# Binding a Surface Tyrosine and Its Neighbours on MJ0206

A tyrosine sits on a loop of MJ0206, an uncharacterized protein from Methanocaldococcus jannaschii, and several side chains of a 94-residue helical minibinder gather around its ring. Nothing here has been measured: every structure and every effect on binding is a model's prediction.

The target sequence: MEFIIKAKGHKNVSATHKTTLEITKEDYLTPTGHCIIGIDADKSMTDFSEEFKEKLRNAKKIIVEIEVEGIKDTIIGEGHKDLILNHPTDMVIRKSNYICPRTLMINANKSAKDINREIVKKLKEGKELIFKIIV

The starting binder: SEEERDRKIRKAMNELLRFLKENYPEQHKELVRALRRHEDQDLISQYIGALKDLLQILKKRPNRQIIREVDDVLEEMAKQGVSVSELADVIKLI

A model of the two together, with the target as the first chain:
């Protein structure tokens, strides 16, 4: 089952955060937003069907594929039965097992600092980001 | 050790305080006041109370940059073994 979100890069994307990666519906990014790789997301967790939320919560493996201008990177992590999955603007991939309303998945193998730097370069140019969640 | 846990949690709070002092001086003042209001409690209870007070103030004028930085402190507290039950009420405000 797949869920696709389109977002935009921004000149302030650094993608340097050691433990998290984030996309948001907000329309701005300051230099302090080290985890944010996409803004102006067209969807949030509030757009997840209840079936999709249940699949995320029960998933031993969640795959996130990010793509910018044909260049792809893949993040693998886990669901958890305590995922809340109703945050109105933010989605956060976490290397840790910390769960808050913003958490999409835990125990991920990559954070913002780990994604392909060619993707980051294109995001700094404001290019479109496709964020695909696969369970 | 408890000493190392507390040192890491203090470091995370100090990073939040520095961020606020540099970028959001009014919210810096509010967090300092909240820390003083809870100073008679143990470190973990003091920090949870102060962060909860700050997040309640932010409900009136939301600032997601500050909320993200608070969430980072809560994540560090959880990493250091602060229980989900102790953090539950403050996490709900994120």
């Amino acid at each position: 089952m797949e869920f696709i979100i389109k977002a935009k890069g921004h000149k302030n994307v650094s993608a340097t955060h050691k433990t998290t990666l984030e996309i948001t519906k907000e329309d701005y990014l300051t230099p302090t937003g080290h985890c944010i790789i996409g803004i102006d997301a067209d969807k949030s967790m509030t757009d997840f069907s209840e079936e999709f939320k249940e699949k995320l919560r029960n998933a031993k493996k969640i795959i996130v594929e990010i793509e910018v201008e044909g260049i792809k990177d893949t993040i693998i992590g886990e669901g958890h039965k305590d995922l809340i999955l109703n945050h109105p603007t933010d989605m956060v991939i976490r290397k840790s097992n910390y769960i808050c309303p913003r958490t999409l998945m835990i125990n991920a193998n990559k954070s913002a600092k780990d994604i392909n730097r060619e993707i980051v370069k294109k995001l700094k140019e404001g290019k479109e980001l496709i964020f695909k969640i696969i369970v | 050790s408890e000493e190392e846990r507390d040192r890491k949690i203090r470091k995370a709070m100090n990073e939040l305080l520095r961020f606020l002092k540099e970028n959001y001086p009014e919210q810096h003042k509010e967090l300092v006041r909240a820390l003083r209001r809870h100073e008679d409690q143990d470190l973990i209870s003091q920090y949870i109370g102060a962060l909860k007070d700050l997040l309640q103030i932010l409900k009136k004028r939301p600032n997601r940059q500050i909320i993200r930085e608070v969430d980072d402190v809560l994540e560090e507290m959880a990493k250091q073994g602060v229980s989900v039950s102790e953090l539950a009420d403050v996490i709900k405000l994120i």

That tyrosine is the target's Tyr98, met by the binder's fourth and fifth helices. Nearby, the target presents the positive Arg94 and Arg102, the acidic Glu22, Glu26 and Asp90, and a loop carrying Thr30 and Thr32. Each variant is made from, and compared with, the best design so far, called the current lead.

## 1. Gln65Glu

The binder's Gln65, on helix 4, rests against target Thr30 and hydrogen-bonds to it. Is Gln65Glu bad news for binding?

No, good news: predicted binding rises, and this variant becomes the current lead. Glutamate keeps those contacts and adds a hydrogen bond to target Thr32. A carboxylate probably suits this loop's hydroxyl groups better than an amide does.

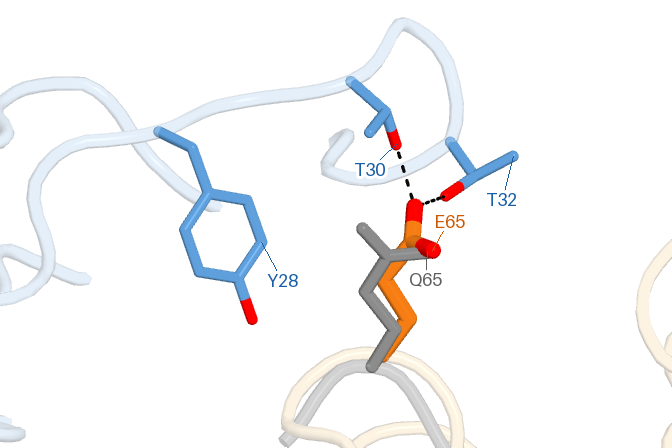
Gln65Glu beside target Tyr28, Thr30 and Thr32, with the old side chain gray, the new one orange and target residues blue. These views use one predicted model apiece and draw its polar contacts as dashes; only those that persist from model to model count as bonds in the text.

## 2. Arg68Tyr

Arg68, on binder helix 4, forms salt bridges with target Glu22 and Asp90, touches Ile36 and lies near Arg102. Does Arg68Tyr impair binding?

Yes, predicted binding is severely impaired. Tyrosine hydrogen-bonds to both acids, but the binder's Phe19, Arg64 and Glu65 lose packing contacts. The rigid ring may fit only by disturbing its neighbours.

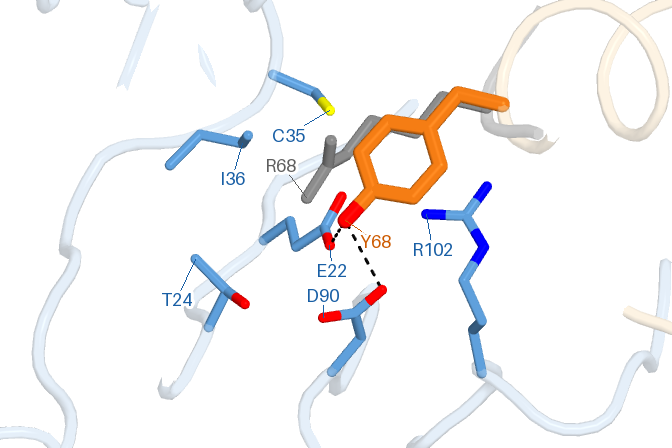
Arg68Tyr among target Glu22, Ile36, Asp90 and Arg102.

## 3. Asp72His/Ile94Glu

The binder's Asp72, on helix 4, grazes target His17, while its terminal Ile94 lies against target Cys100, Pro101 and Arg102. If we can afford only variants that improve binding, does Asp72His/Ile94Glu qualify?

It doesn't; predicted binding falls steeply, and the binder can no longer be placed reliably. Putting a charge at a hydrophobic contact is a plausible cause, though the two substitutions cannot be judged separately.

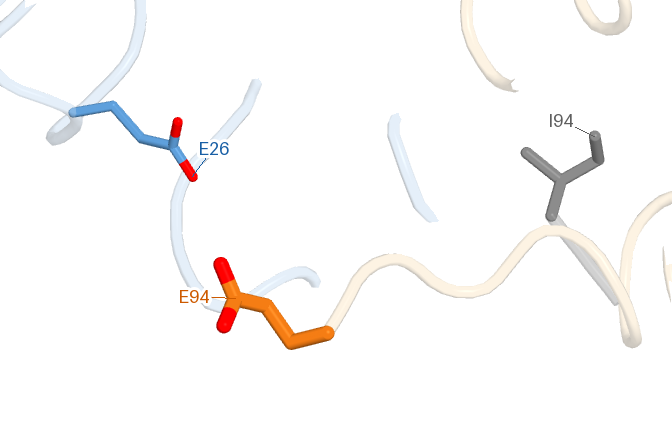
Ile94Glu with target Glu26, the old binder laid onto the new pose.

## 4. Glu75Val

Glu75, on binder helix 4, pairs with target Arg94, hydrogen-bonds to Ser96 and leans on Tyr98. Would Glu75Val be expected to raise or lower binding?

Lower it, most likely, and by a lot. No dependable arrangement of the complex emerges. Valine can supply neither the salt bridge nor the hydrogen bond, which may explain the loss.

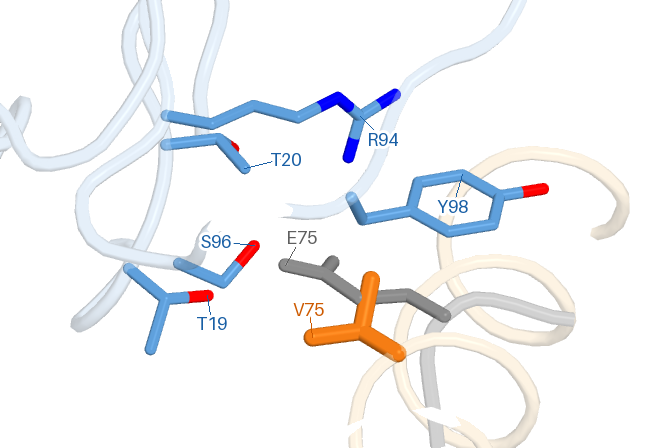
Glu75Val near target Arg94, Ser96 and Tyr98.

## 5. Asp71Phe/Glu75Tyr

The binder's Asp71 bridges target Arg94 and Arg102 and hydrogen-bonds to Tyr98. One helical turn along, binder Glu75 shares Arg94. Does Asp71Phe/Glu75Tyr leave binding unchanged?

No, computed binding drops sharply, and the binder's position becomes uncertain. Replacing both acids with rings presumably deprives the target's arginines of their partners, although neither substitution is tested alone.

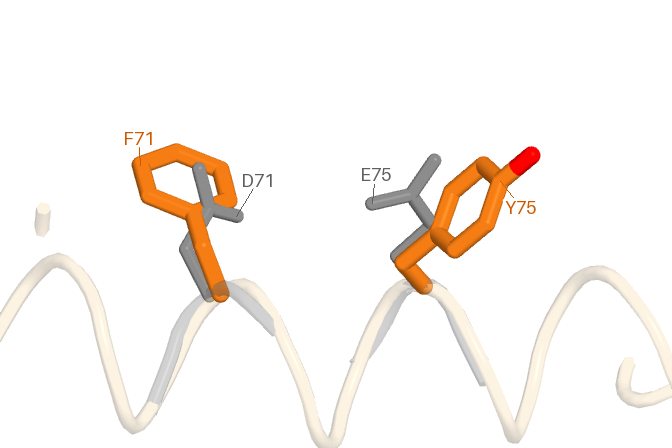
Asp71Phe/Glu75Tyr, with the old binder laid onto the new pose.

## 6. Glu65Asp

The binder's Glu65 hydrogen-bonds to target Thr30 and Thr32. Is shortening it, with Glu65Asp, bad news?

No, the news is neutral: predicted binding is about the same, and the current lead keeps glutamate. Aspartate holds Thr30 but lets go of Thr32, while binder Arg68 gains a salt bridge to target Glu26. The negative charge may therefore matter more than the bond to Thr32.

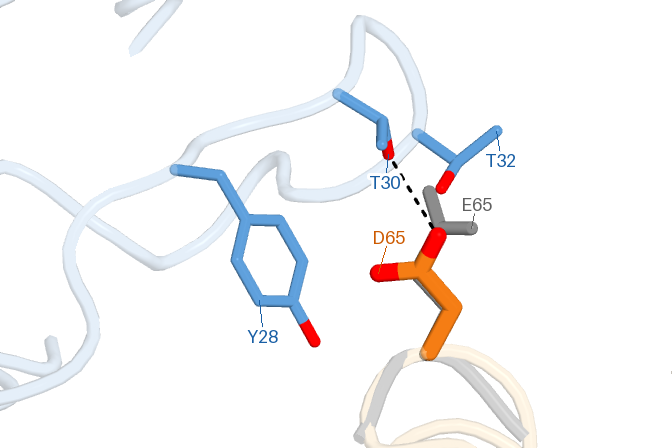
Glu65Asp beside target Tyr28, Thr30 and Thr32.

## 7. Glu65Tyr/Ile91Thr

While binder Glu65 holds the threonine loop, Ile91 on helix 5 nestles against target Tyr98 and Cys100. Does Glu65Tyr/Ile91Thr impair binding?

Yes, modelled binding is badly impaired. The new tyrosine spreads over target Tyr28, Thr30, Thr32 and Gly33 and bonds to the Thr30 backbone. The new threonine only brushes target Pro101, and binder Ile94 loses its packing. Either the missing carboxylate or the loosened hydrophobic patch could be responsible.

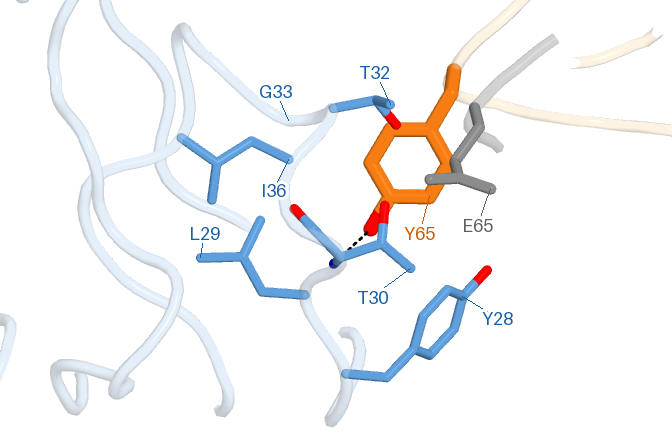
Glu65Tyr with target Tyr28, Thr30, Thr32 and Gly33.

## 8. Ile94Phe

Ile94 ends the binder chain against target Cys100, Pro101 and Arg102. With a budget only for improvements, does Ile94Phe make the cut?

It doesn't; predicted binding is far weaker. Phenylalanine keeps Cys100 and Pro101 but loses Arg102. Binder Asp71 also stops packing against target Tyr98, and binder Glu65 loses its bond to Thr32. Shape seems to count here as well as hydrophobicity.

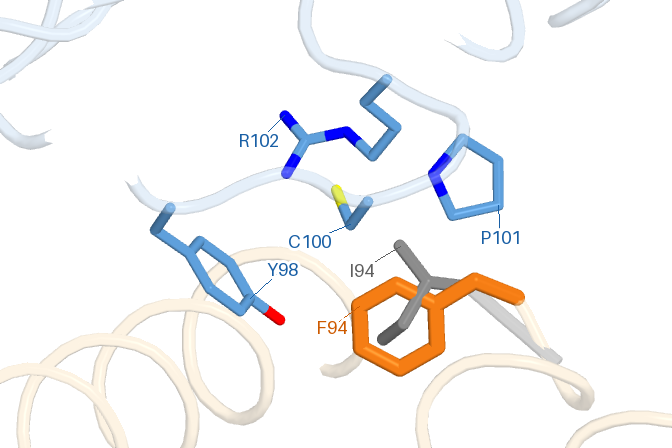
Ile94Phe beside target Tyr98, Cys100, Pro101 and Arg102.

## 9. Leu74Tyr

Leu74, on binder helix 4, presses against target Tyr98. Should we expect Leu74Tyr to raise or lower binding?

Lower it substantially, the prediction says. The new ring still touches Tyr98, but binder Ala78 no longer does, and binder Arg68 leaves target Ile36. The larger side chain probably unsettles the helix's fit.

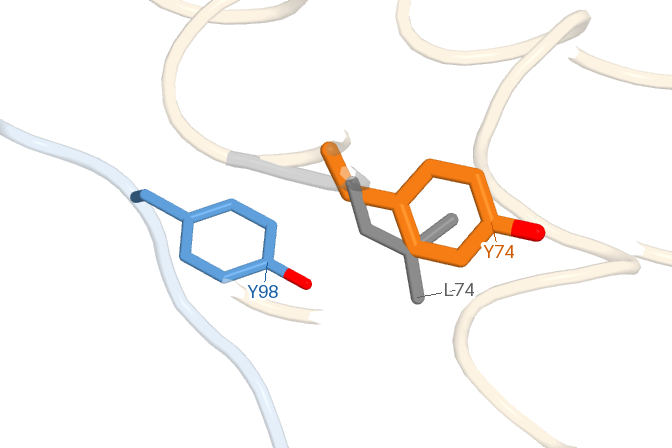
Leu74Tyr next to target Tyr98.

## 10. Glu2Lys

Glu2, on binder helix 1, has no lasting contact with the target. Does the charge reversal Glu2Lys leave binding unchanged?

Yes, predicted binding is essentially unchanged, and the current lead stays. Although contacts shift elsewhere, lysine finds no partner either, so charge at this position appears to matter little.

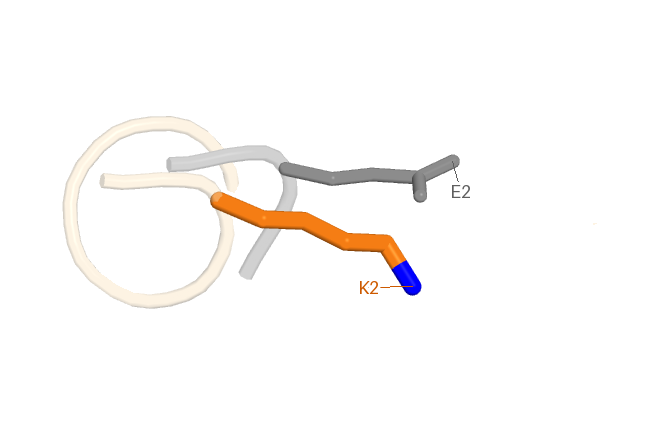
Glu2Lys, with no target residue close enough to be drawn.

## 11. Glu75Trp

Return to binder Glu75, with its target partners Arg94, Ser96 and Tyr98. Is Glu75Trp bad news for binding?

Yes, predicted binding suffers greatly, leaving no trustworthy structure to inspect. Small valine and large tryptophan both fare poorly, which points to the missing carboxylate more than to size.

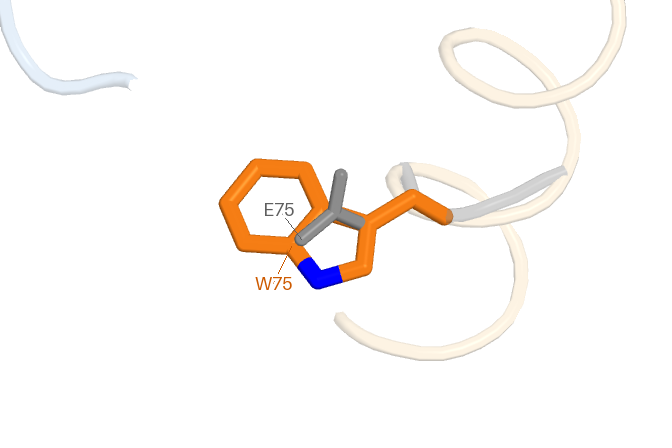
Glu75Trp, with the old binder laid onto the new pose.

## 12. Arg68Tyr/Glu75Tyr

Binder Arg68 pairs with target Glu22 and Asp90, and binder Glu75 with target Arg94. Does Arg68Tyr/Glu75Tyr impair binding?

Yes, computed binding is heavily impaired, and the docking is unreliable. This agrees with the earlier variants: Arg68Tyr is costly alone, as is every single substitution tried at Glu75.

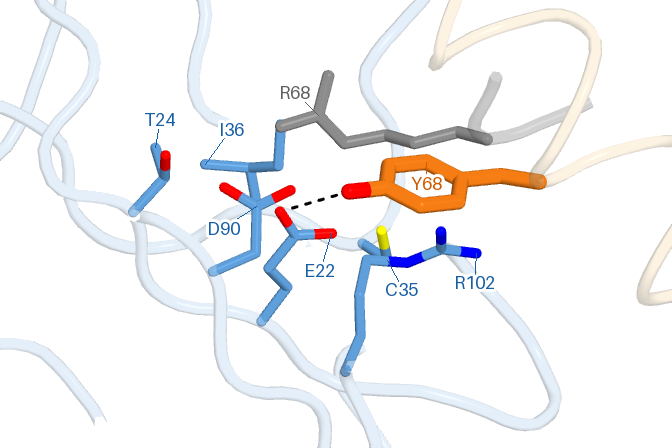
Arg68Tyr with target Glu22, Cys35, Ile36, Asp90 and Arg102.

## 13. Ala78His/Lys79Met

Late in binder helix 4, Ala78 touches target Tyr98, while its neighbour Lys79 has no regular partner. If only improvements earn a place, does Ala78His/Lys79Met qualify?

It qualifies; predicted binding goes up, and both substitutions enter the current lead. Histidine stays against Tyr98 and hydrogen-bonds to target Asn97, while methionine settles on target Ser96. Fuller coverage of this loop probably helps, but neither substitution can be credited alone.

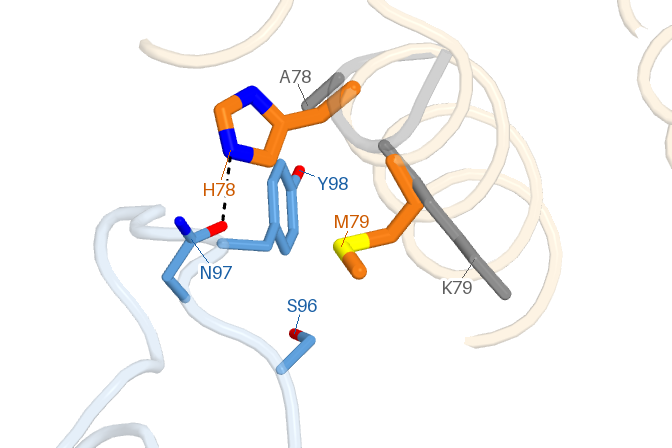
Ala78His/Lys79Met along target Ser96, Asn97 and Tyr98.

## 14. Glu69Gln

Glu69, on binder helix 4, makes only glancing contact with target Thr32. Would Glu69Gln raise or lower binding?

Neither; binding is expected to stay about level, so the substitution is not kept. Glutamine skims Thr32 just as lightly, suggesting that this position is too peripheral for its charge to count.

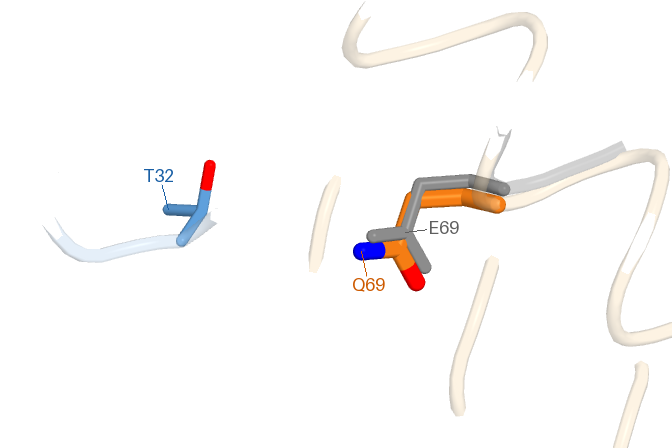
Glu69Gln near target Thr32.

## 15. Val84Gln

Val84, on binder helix 5, makes no consistent contact with the target. Does Val84Gln leave binding unchanged?

No, predicted binding goes up, giving a new current lead. Glutamine hydrogen-bonds to the backbone of target Ile99, and binder Glu75 gains a bond to target Thr19. The longer, polar side chain apparently reaches a partner that valine cannot use.

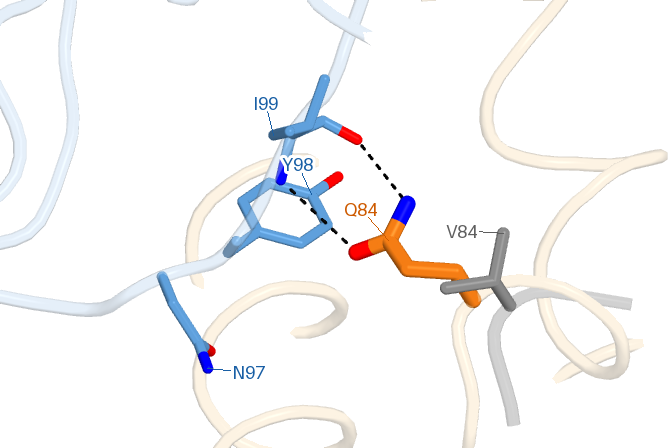
Val84Gln beside target Asn97, Tyr98 and Ile99.

## 16. Arg64Lys/Gln84Val

Arg64, on binder helix 4, touches target Glu26 and pairs with Asp90 near Arg102. Binder Gln84 holds the backbone of target Ile99. Is Arg64Lys/Gln84Val bad news?

Yes, modelled binding suffers, and the current lead stands. Lysine pairs with Glu26 and hydrogen-bonds to target Thr89, while valine gives up the backbone bond. Undoing the previous gain could explain the decline, so lysine's own effect remains unknown.

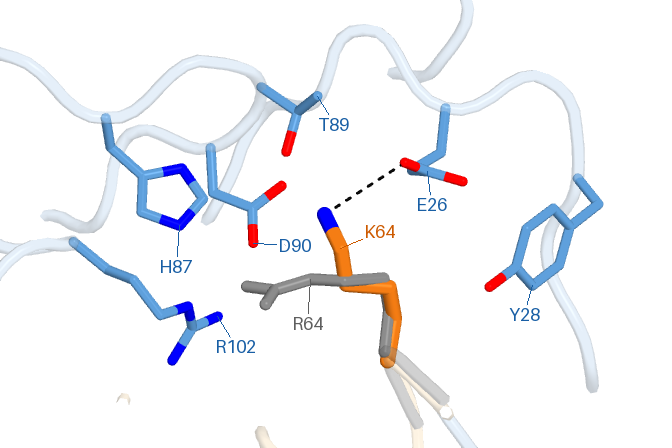
Arg64Lys among target Glu26, Thr89, Asp90 and Arg102.

## 17. Arg68Glu

Binder Arg68 now lies against target Cys35 and Ile36 and bridges Glu22 and Asp90, close to the like-charged Arg102. Does Arg68Glu impair binding?

No; predicted binding is left about intact, though the current lead retains arginine. Glutamate sits near the two acids but forms a salt bridge with Arg102. This mixed patch seems to offer either charge both attraction and repulsion, so tyrosine's earlier cost more likely reflects its ring than the loss of positive charge.

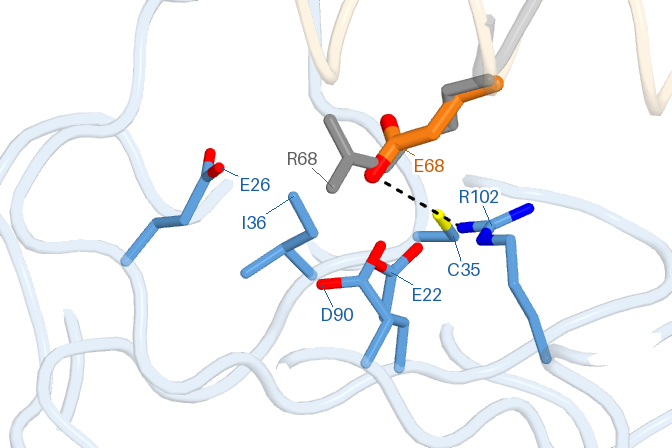
Arg68Glu among target Glu22, Asp90 and Arg102.

## What this target wants

The best design is variant 15, which carries Gln65Glu/Ala78His/Lys79Met/Val84Gln. It is predicted to bind far better than the start, with a confidently modelled interface.

Its sequence: SEEERDRKIRKAMNELLRFLKENYPEQHKELVRALRRHEDQDLISQYIGALKDLLQILKKRPNREIIREVDDVLEEMHMQGVSQSELADVIKLI

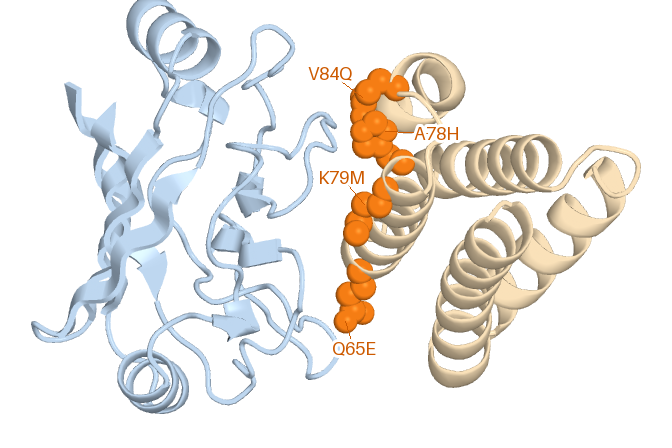
The final complex, with the target pale blue, the binder pale orange and the side chains that differ from the start as orange spheres.

The predictions favor a binder that surrounds target Tyr98 and answers the neighbouring arginines with acids. Binder Glu75 has the clearest support, with Asp71 its likely companion. Aliphatic side chains at binder positions 74 and 94, and probably 91, supply the close packing.

Around that core, the predictions favor a carboxylate at binder position 65 for the threonine loop, histidine and methionine together at 78 and 79, and glutamine at 84 to reach the target backbone. Position 68 accepts a flexible side chain of either charge, while the substitutions tried at 2 and 69 make little difference.

They argue against removing the acid at binder position 75, and against putting large aromatic rings at 68, 74 or 94, where the new side chain still touches the target but contacts elsewhere give way.